Q: The target is a diguanylate cyclase from Gammaproteobacteria.

Target sequence: MGTDTIITLFRYKRWIDIETLQAIKRIDASANAEKRHLTLRLMNHIHVVDMIFRANITGQKHSYTALNTPETPSADELLITMTECTDWYIQHVNSMPPVGLAETIKFQFVDGGSGEMKAIDMLNHVLFHGTYHRGAVGWLLSESSVTPPKDVLTVFLRDHNHK

Starting minibinder: SMTEKEIIRENLEEMLREYEELLAELERREKETDDPEEKKRIRYRKRQVRRLIREIEKAIETGDVTAGLEIMLIHGGDMGFG

Folding the sequences together gives this model.
Amino acid sequence: MGTDTIITLFRYKRWIDIETLQAIKRIDASANAEKRHLTLRLMNHIHVVDMIFRANITGQKHSYTALNTPETPSADELLITMTECTDWYIQHVNSMPPVGLAETIKFQFVDGGSGEMKAIDMLNHVLFHGTYHRGAVGWLLSESSVTPPKDVLTVFLRDHNHK
Amino acid sequence: SMTEKEIIRENLEEMLREYEELLAELERREKETDDPEEKKRIRYRKRQVRRLIREIEKAIETGDVTAGLEIMLIHGGDMGFG
Repeated sequence: MGTDTIITLFRYKRWIDIETLQAIKRIDASANAEKRHLTLRLMNHIHVVDMIFRANITGQKHSYTALNTPETPSADELLITMTECTDWYIQHVNSMPPVGLAETIKFQFVDGGSGEMKAIDMLNHVLFHGTYHRGAVGWLLSESSVTPPKDVLTVFLRDHNHK
Repeated sequence: SMTEKEIIRENLEEMLREYEELLAELERREKETDDPEEKKRIRYRKRQVRRLIREIEKAIETGDVTAGLEIMLIHGGDMGFG
């Protein structure tokens, strides 16, 4: 898998994270308060993991001690922070030398366990992890009488990948 | 529903047992190793496991369905390797 494919997948993540957060804003906050809250908890969890792996991939320290935060950001706050973080990933991969994807990186998981993985495997984890939890968000949207966005890579490639 | 709450509680109780067993195993390994760097890594891991145990116990005590579902989705049998 080359850098151009990974950039396309992060552009997909950027697009569908936005679509999902916009759909969350359409959940009736009085009728479906608990489900709306859980969707924001899951989207924030995606973002926390995105930020943890951003630090791990670059050998930087981070201050996360858990896989979510006590405070739950609004959808508008997450629209800002998640798109900024995904834009960072796109720029980071775009600036990598070709051999950088095969580089082995040592890091520490939040629970203190040791990690040692190729950069490409860590990038794929970010992509698959986000997709996994958005599946649960999509179900919660449906249960809240909101049509979930079409979280489908081939829909993105056909209709939204115009670069 | 009462059935949904009961299912969540049972899952959280099982998770609690699993993490309490992990904590006991980490305590045993800490006593067995004479490598100071390994002791440090184990102590850090014990702190993170204890934090998660407290979150699980709180969700059980309060019956908070939303918190319970979040714990199950994020930590479903794993500490969550971010």

All structures and binding changes here are computed predictions, not measurements.

With the starting binder as the reference, what do Gln48→Met, Leu73→Gln and Phe81→Ile do?

A: Predicted binding is unchanged, so the reference stays. In the binder's second helix, position 48 trades target Asp111 for Thr65. In the third, Gln73 keeps target Leu42 and adds a hydrogen bond to His133, while Ile81 in the tail loop holds target Phe109 but loses Asp111. Gains and losses may cancel.

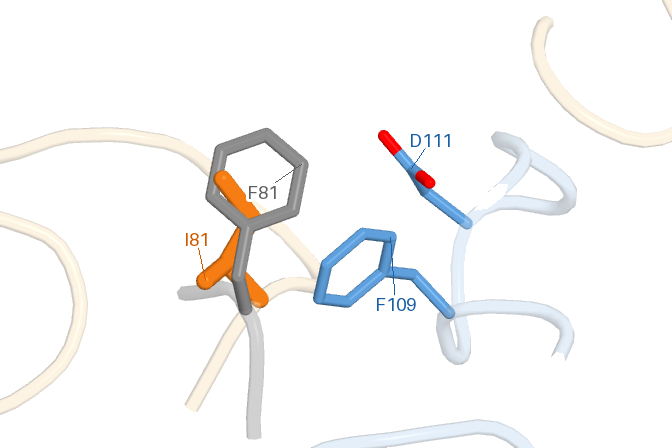
Phe81→Ile beside target Phe109 and Asp111, with the old side chain gray, the new one orange and target residues blue. In every panel, a dashed line is a polar contact in that particular model; the text follows the consensus of the predictions, so the two can differ.

Q: What about Tyr44→Glu with Leu73→Phe?

A: This mutant ranks worse. Binder Tyr44, in the second helix, hydrogen-bonds to the backbone of target Val110 and lies against Asp111 and Gly112; glutamate hardly reaches them and brings a negative charge toward Asp111. Phe73 adds target Leu38 and Ala136 to its contacts, so the lost tyrosine seems the likelier cause, though neither mutation is isolated.

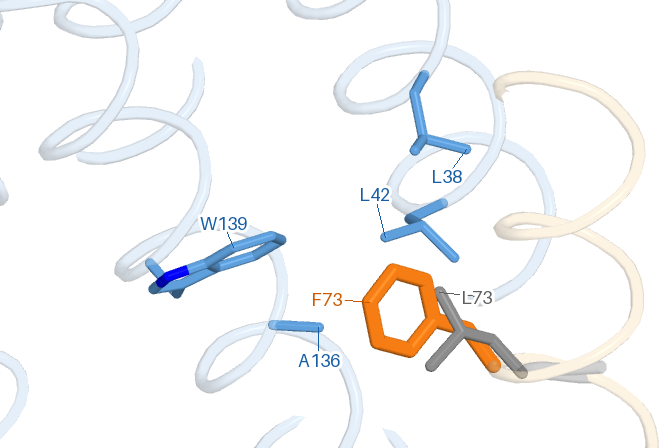
Leu73→Phe among target Leu38, Leu42, Ala136 and Trp139.

Q: And Glu70→Ser alone?

A: Predicted binding is sharply reduced. From the third helix, binder Glu70 rests against target Arg41, forms a salt bridge with it and hydrogen-bonds to Asn68. The mutant cannot be placed reliably, but a short, uncharged serine presumably cannot replace that anchor.

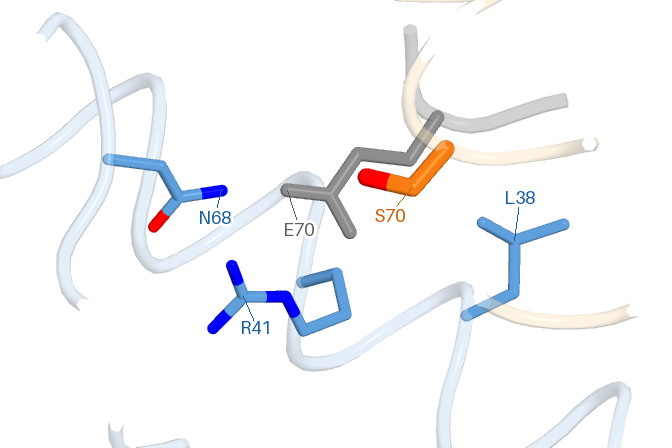
Glu70→Ser near target Leu38, Arg41 and Asn68.

Q: How does Gln48→Tyr fare?

A: It ranks better and becomes the reference. Where glutamine touches only target Asp111, tyrosine also covers Val110. Its broad ring probably fits this target loop more fully than glutamine or the earlier methionine.

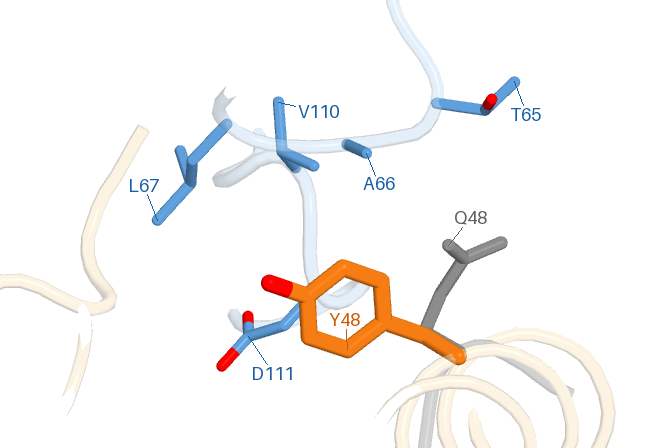
Gln48→Tyr with target Thr65, Ala66, Leu67, Val110 and Asp111.

Q: What comes of His75→Asn, Met79→Gly and Gly82→Phe?

A: The ranking holds level, and the reference stands. Asn75, in the third helix, loosens the histidine's contact with target Leu67, and tail position 79 has no stable partner either way. Phe82 only grazes a largely hydrophobic target patch including Val49, Phe53 and Phe109, while binder Leu73 loses target Ala136.

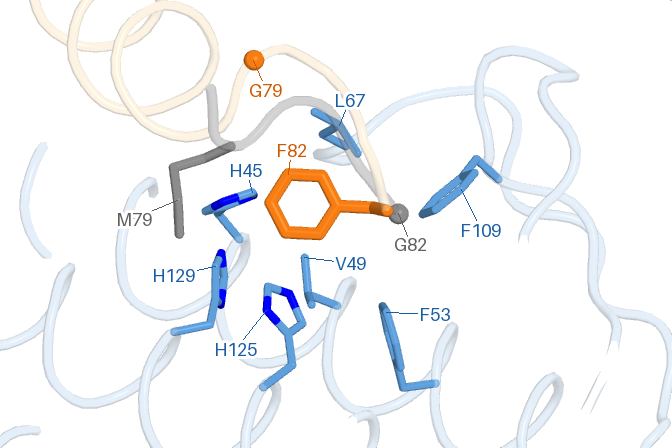
Gly82→Phe and Met79→Gly, with target residues including Val49, Phe53, Leu67 and Phe109.

Q: And Leu73→Tyr, His75→Met and Met79→Gln?

A: Predicted binding is reduced. Tyr73 keeps target Ala136 but loses Leu42, binder Met75 and Ile74 both come away from target Leu67, and position 79 stays unengaged. Binder Asp78 gains a hydrogen bond to target His45, apparently too little to offset the lost hydrophobic contact.

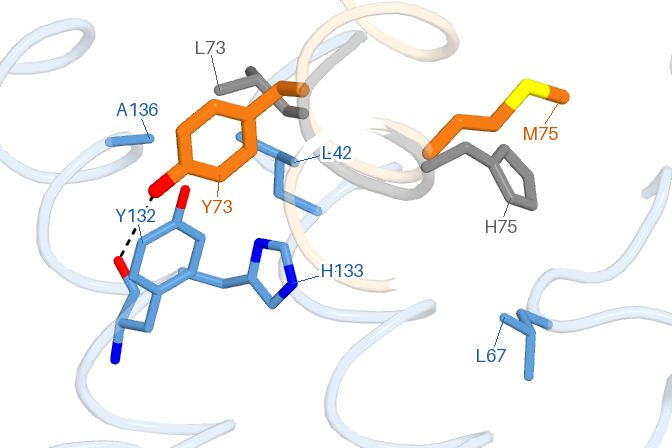
Leu73→Tyr and His75→Met with target Leu42, Leu67, Tyr132, His133 and Ala136.

Q: What does Met79→Tyr do by itself?

A: It leaves predicted binding unchanged and is not kept. Methionine has no lasting contact here, and tyrosine merely brushes target Asp111. Binder Phe81 picks up target His125 without evident benefit.

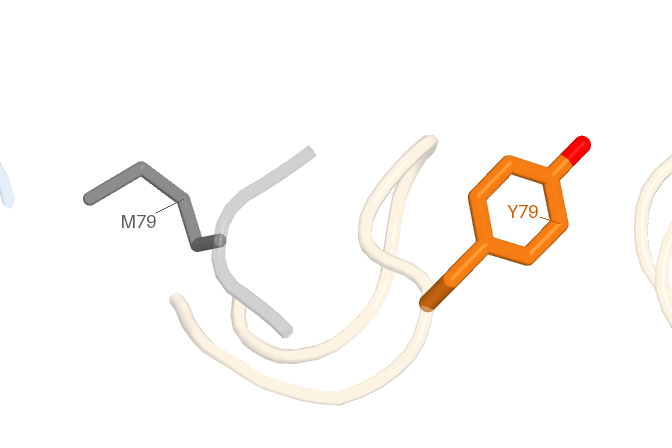
Met79→Tyr, with the old binder laid onto the new pose and no target residue close enough to draw.

Q: How about Leu69→Arg, Gly80→Ser and Phe81→Leu?

A: This mutant ranks about the same, so it is set aside. Arg69, in the third helix, keeps target Leu38 and adds a salt bridge to Glu143, while binder Thr66 gains a hydrogen bond to target Glu34. Leu81 retains target Phe109, and Ser80 loses the glycine's faint contacts. The new polar pairs may barely repay the cost of shedding water.

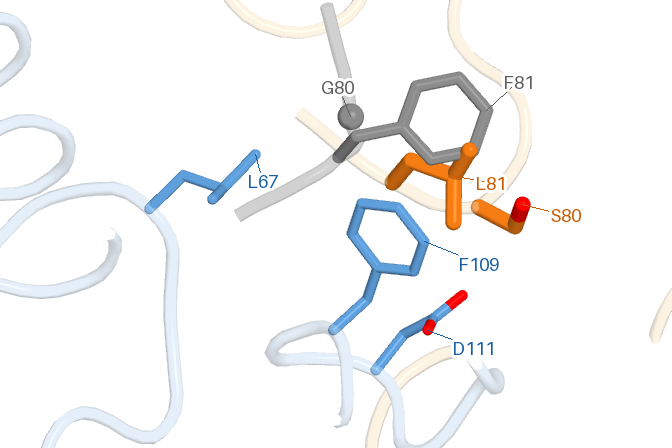
Phe81→Leu and Gly80→Ser near target Leu67, Phe109 and Asp111.

Q: What happens with Arg51→Asp and Gly82→Phe?

A: Predicted binding is unchanged, as is the reference. Asp51, in the second helix, gives up the arginine's hydrogen bond to the backbone of target Thr65. Phe82 settles against target Leu67 and His129, where glycine only skims Leu67, so one change may offset the other.

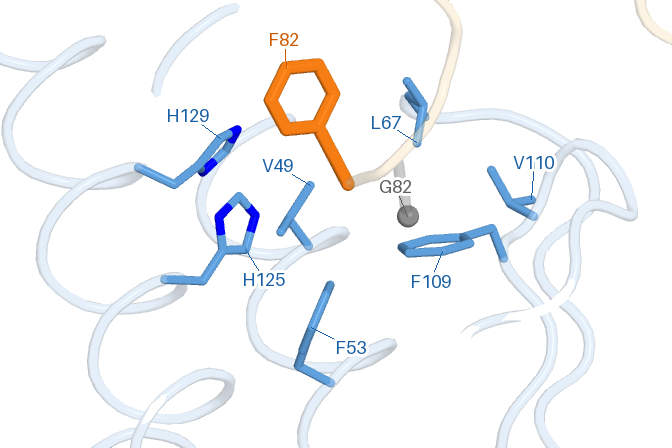
Gly82→Phe amid target residues including Leu67, Phe109, His125 and His129.

Q: And Arg41→Asn with Phe81→Gly?

A: Predicted binding is improved, and both mutations join the reference. Binder Arg41, in the second helix, scarcely meets target Gln108, whereas the shorter asparagine hydrogen-bonds to the backbone of target Gly112. Gly81 exchanges the ring's contact with target Phe109 for a backbone hydrogen bond to His125, perhaps allowed by a more flexible tail. Either mutation could be responsible.

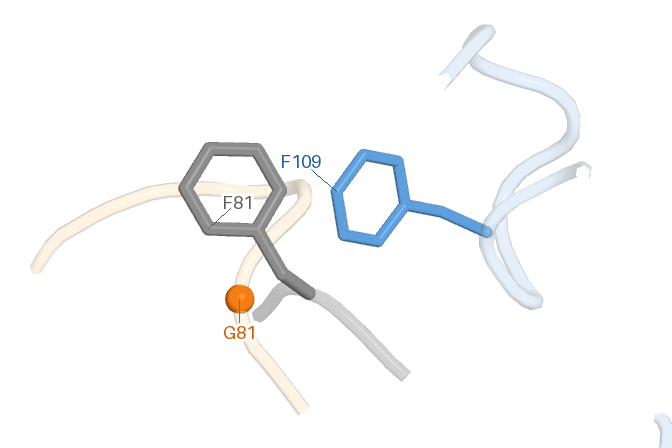
Phe81→Gly beside target Phe109.

Q: What about Glu57→Arg, Asp78→Pro and Gly82→Glu?

A: The mutant ranks better, and all three carry forward. Positions 57 and 78 have no stable target partner before or after. Unlike the loosely placed glycine, Glu82 hydrogen-bonds to target His45 and His129 and leans on Leu67. Target Asp111 also gains contact with binder Met79 and hydrogen bonds with binder Arg45 and Gly80. A carboxylate accepting bonds from histidines is a plausible cause, though proline may help by shaping the tail.

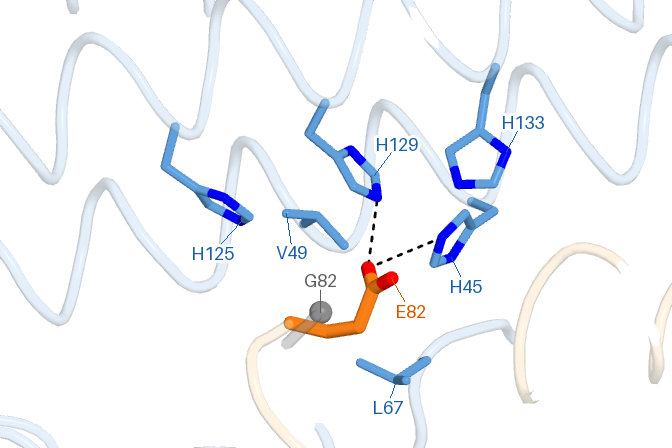
Gly82→Glu with target His45, Val49, Leu67, His125, His129 and His133.

Q: How does Gly80→Lys compare?

A: It ranks worse. The backbone of binder Gly80 hydrogen-bonds to target Asp111, while lysine makes only glancing contact despite its complementary charge. The bond probably depends on a backbone shape that glycine adopts more easily.

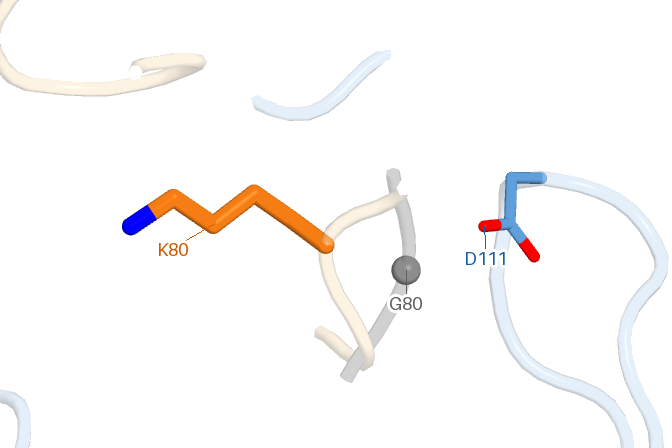
Gly80→Lys beside target Asp111.

Q: What do Asn41→Arg and Glu82→Gly do together?

A: They reduce predicted binding. Binder position 41 loses its hydrogen bond to target Gly112, position 82 loses those to target His45 and His129, and binder Arg45 lets go of the target's Asp111 backbone. This suggests the polar network matters, without separating the two reversions.

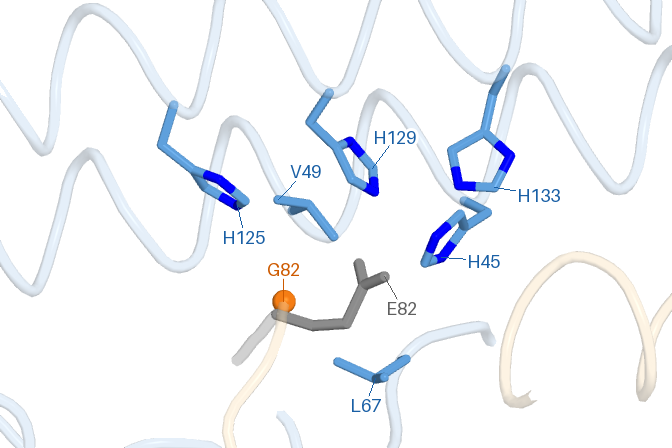
Glu82→Gly with target His45, Val49, Leu67, His125, His129 and His133.

Q: And Leu69→Phe, Met79→His and Gly81→Phe?

A: This combination ranks worse. Phe69 meets target Leu38 just as leucine does, but His79 loses target Asp111, and Phe81 lacks even the glycine's light contacts. Binder Arg45 and Gly80 lose their hydrogen bonds to target Asp111, and binder Leu73 leaves target Ala136. The altered tail may no longer fit the arrangement it has in the reference.

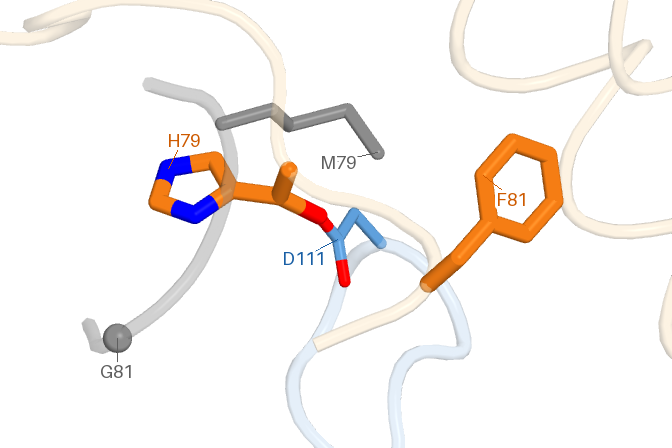
Gly81→Phe and Met79→His near target Asp111, with the old binder laid onto the new pose.

Q: What is the effect of Ile42→Leu?

A: Predicted binding is unchanged, and isoleucine stays. Neither side chain at this position in the binder's second helix engages the target consistently.

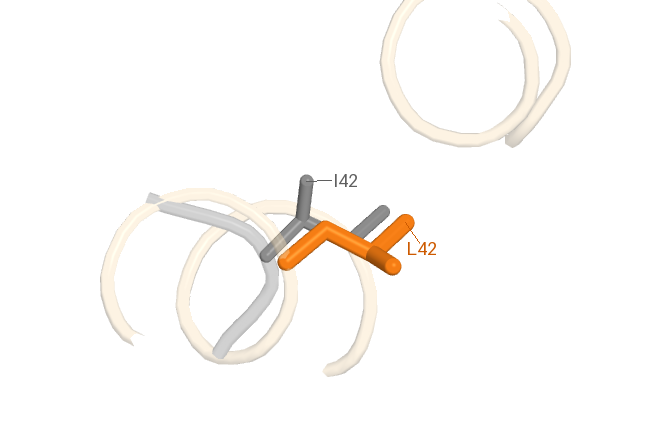
Ile42→Leu, with no target residue near enough to draw.

Q: How about Glu10→Ala with His75→Asn?

A: It ranks level with the reference and is not adopted. Position 10, in the first helix, has no regular target contact, and Asn75 again slackens the hold on target Leu67. Target Glu34 gains a hydrogen bond from binder Thr66 but also a nearby like charge, binder Asp64, and these may balance.

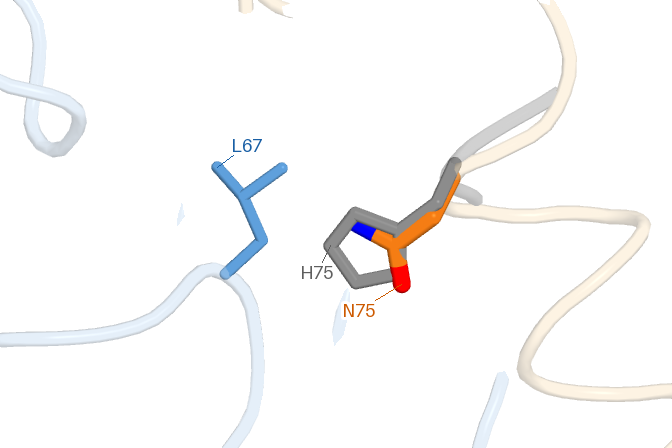
His75→Asn beside target Leu67.

Q: Which design ranks best overall?

A: The reference carrying Arg41→Asn, Gln48→Tyr, Glu57→Arg, Asp78→Pro, Phe81→Gly and Gly82→Glu. It ranks far better than the start, and its interface is predicted with confidence.

Final sequence: SMTEKEIIRENLEEMLREYEELLAELERREKETDDPEEKKNIRYRKRYVRRLIREIRKAIETGDVTAGLEIMLIHGGPMGGE

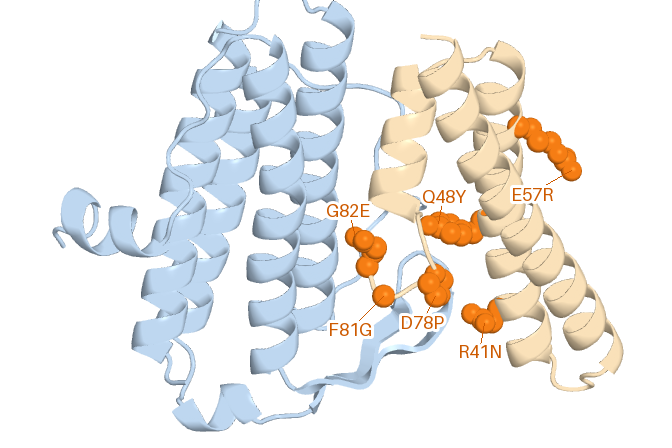
The final complex, with the target pale blue, the binder pale orange and side chains that differ from the start as orange spheres.

Q: What does this target want from a binder?

A: On the binder's third helix, the predictions favor acidic Glu70 paired with target Arg41 and Asn68. Around it, binder Leu69, Leu73 and Ile74 supply hydrophobic cover for target Leu38, Leu42 and Leu67.

On the second helix, they favor aromatic Tyr44 and Tyr48 against the target's Val110 and Asp111 loop, with binder Asn41, Tyr44 and Arg45 hydrogen-bonding to the target backbone from Val110 to Gly112. In the tail, they favor glycine at 80, probably also at 81, and a glutamate at 82 reaching target His45 and His129. Support for Asn41, Gly81 and Glu82 comes only from combined mutations.

The predictions argue most directly against serine at 70 and lysine at 80. Less certainly, they disfavor glutamate at 44 and aromatic rings at 73, which appear only in combinations that rank worse. Extra polar contacts to target Glu34 or Glu143 bring no evident predicted gain.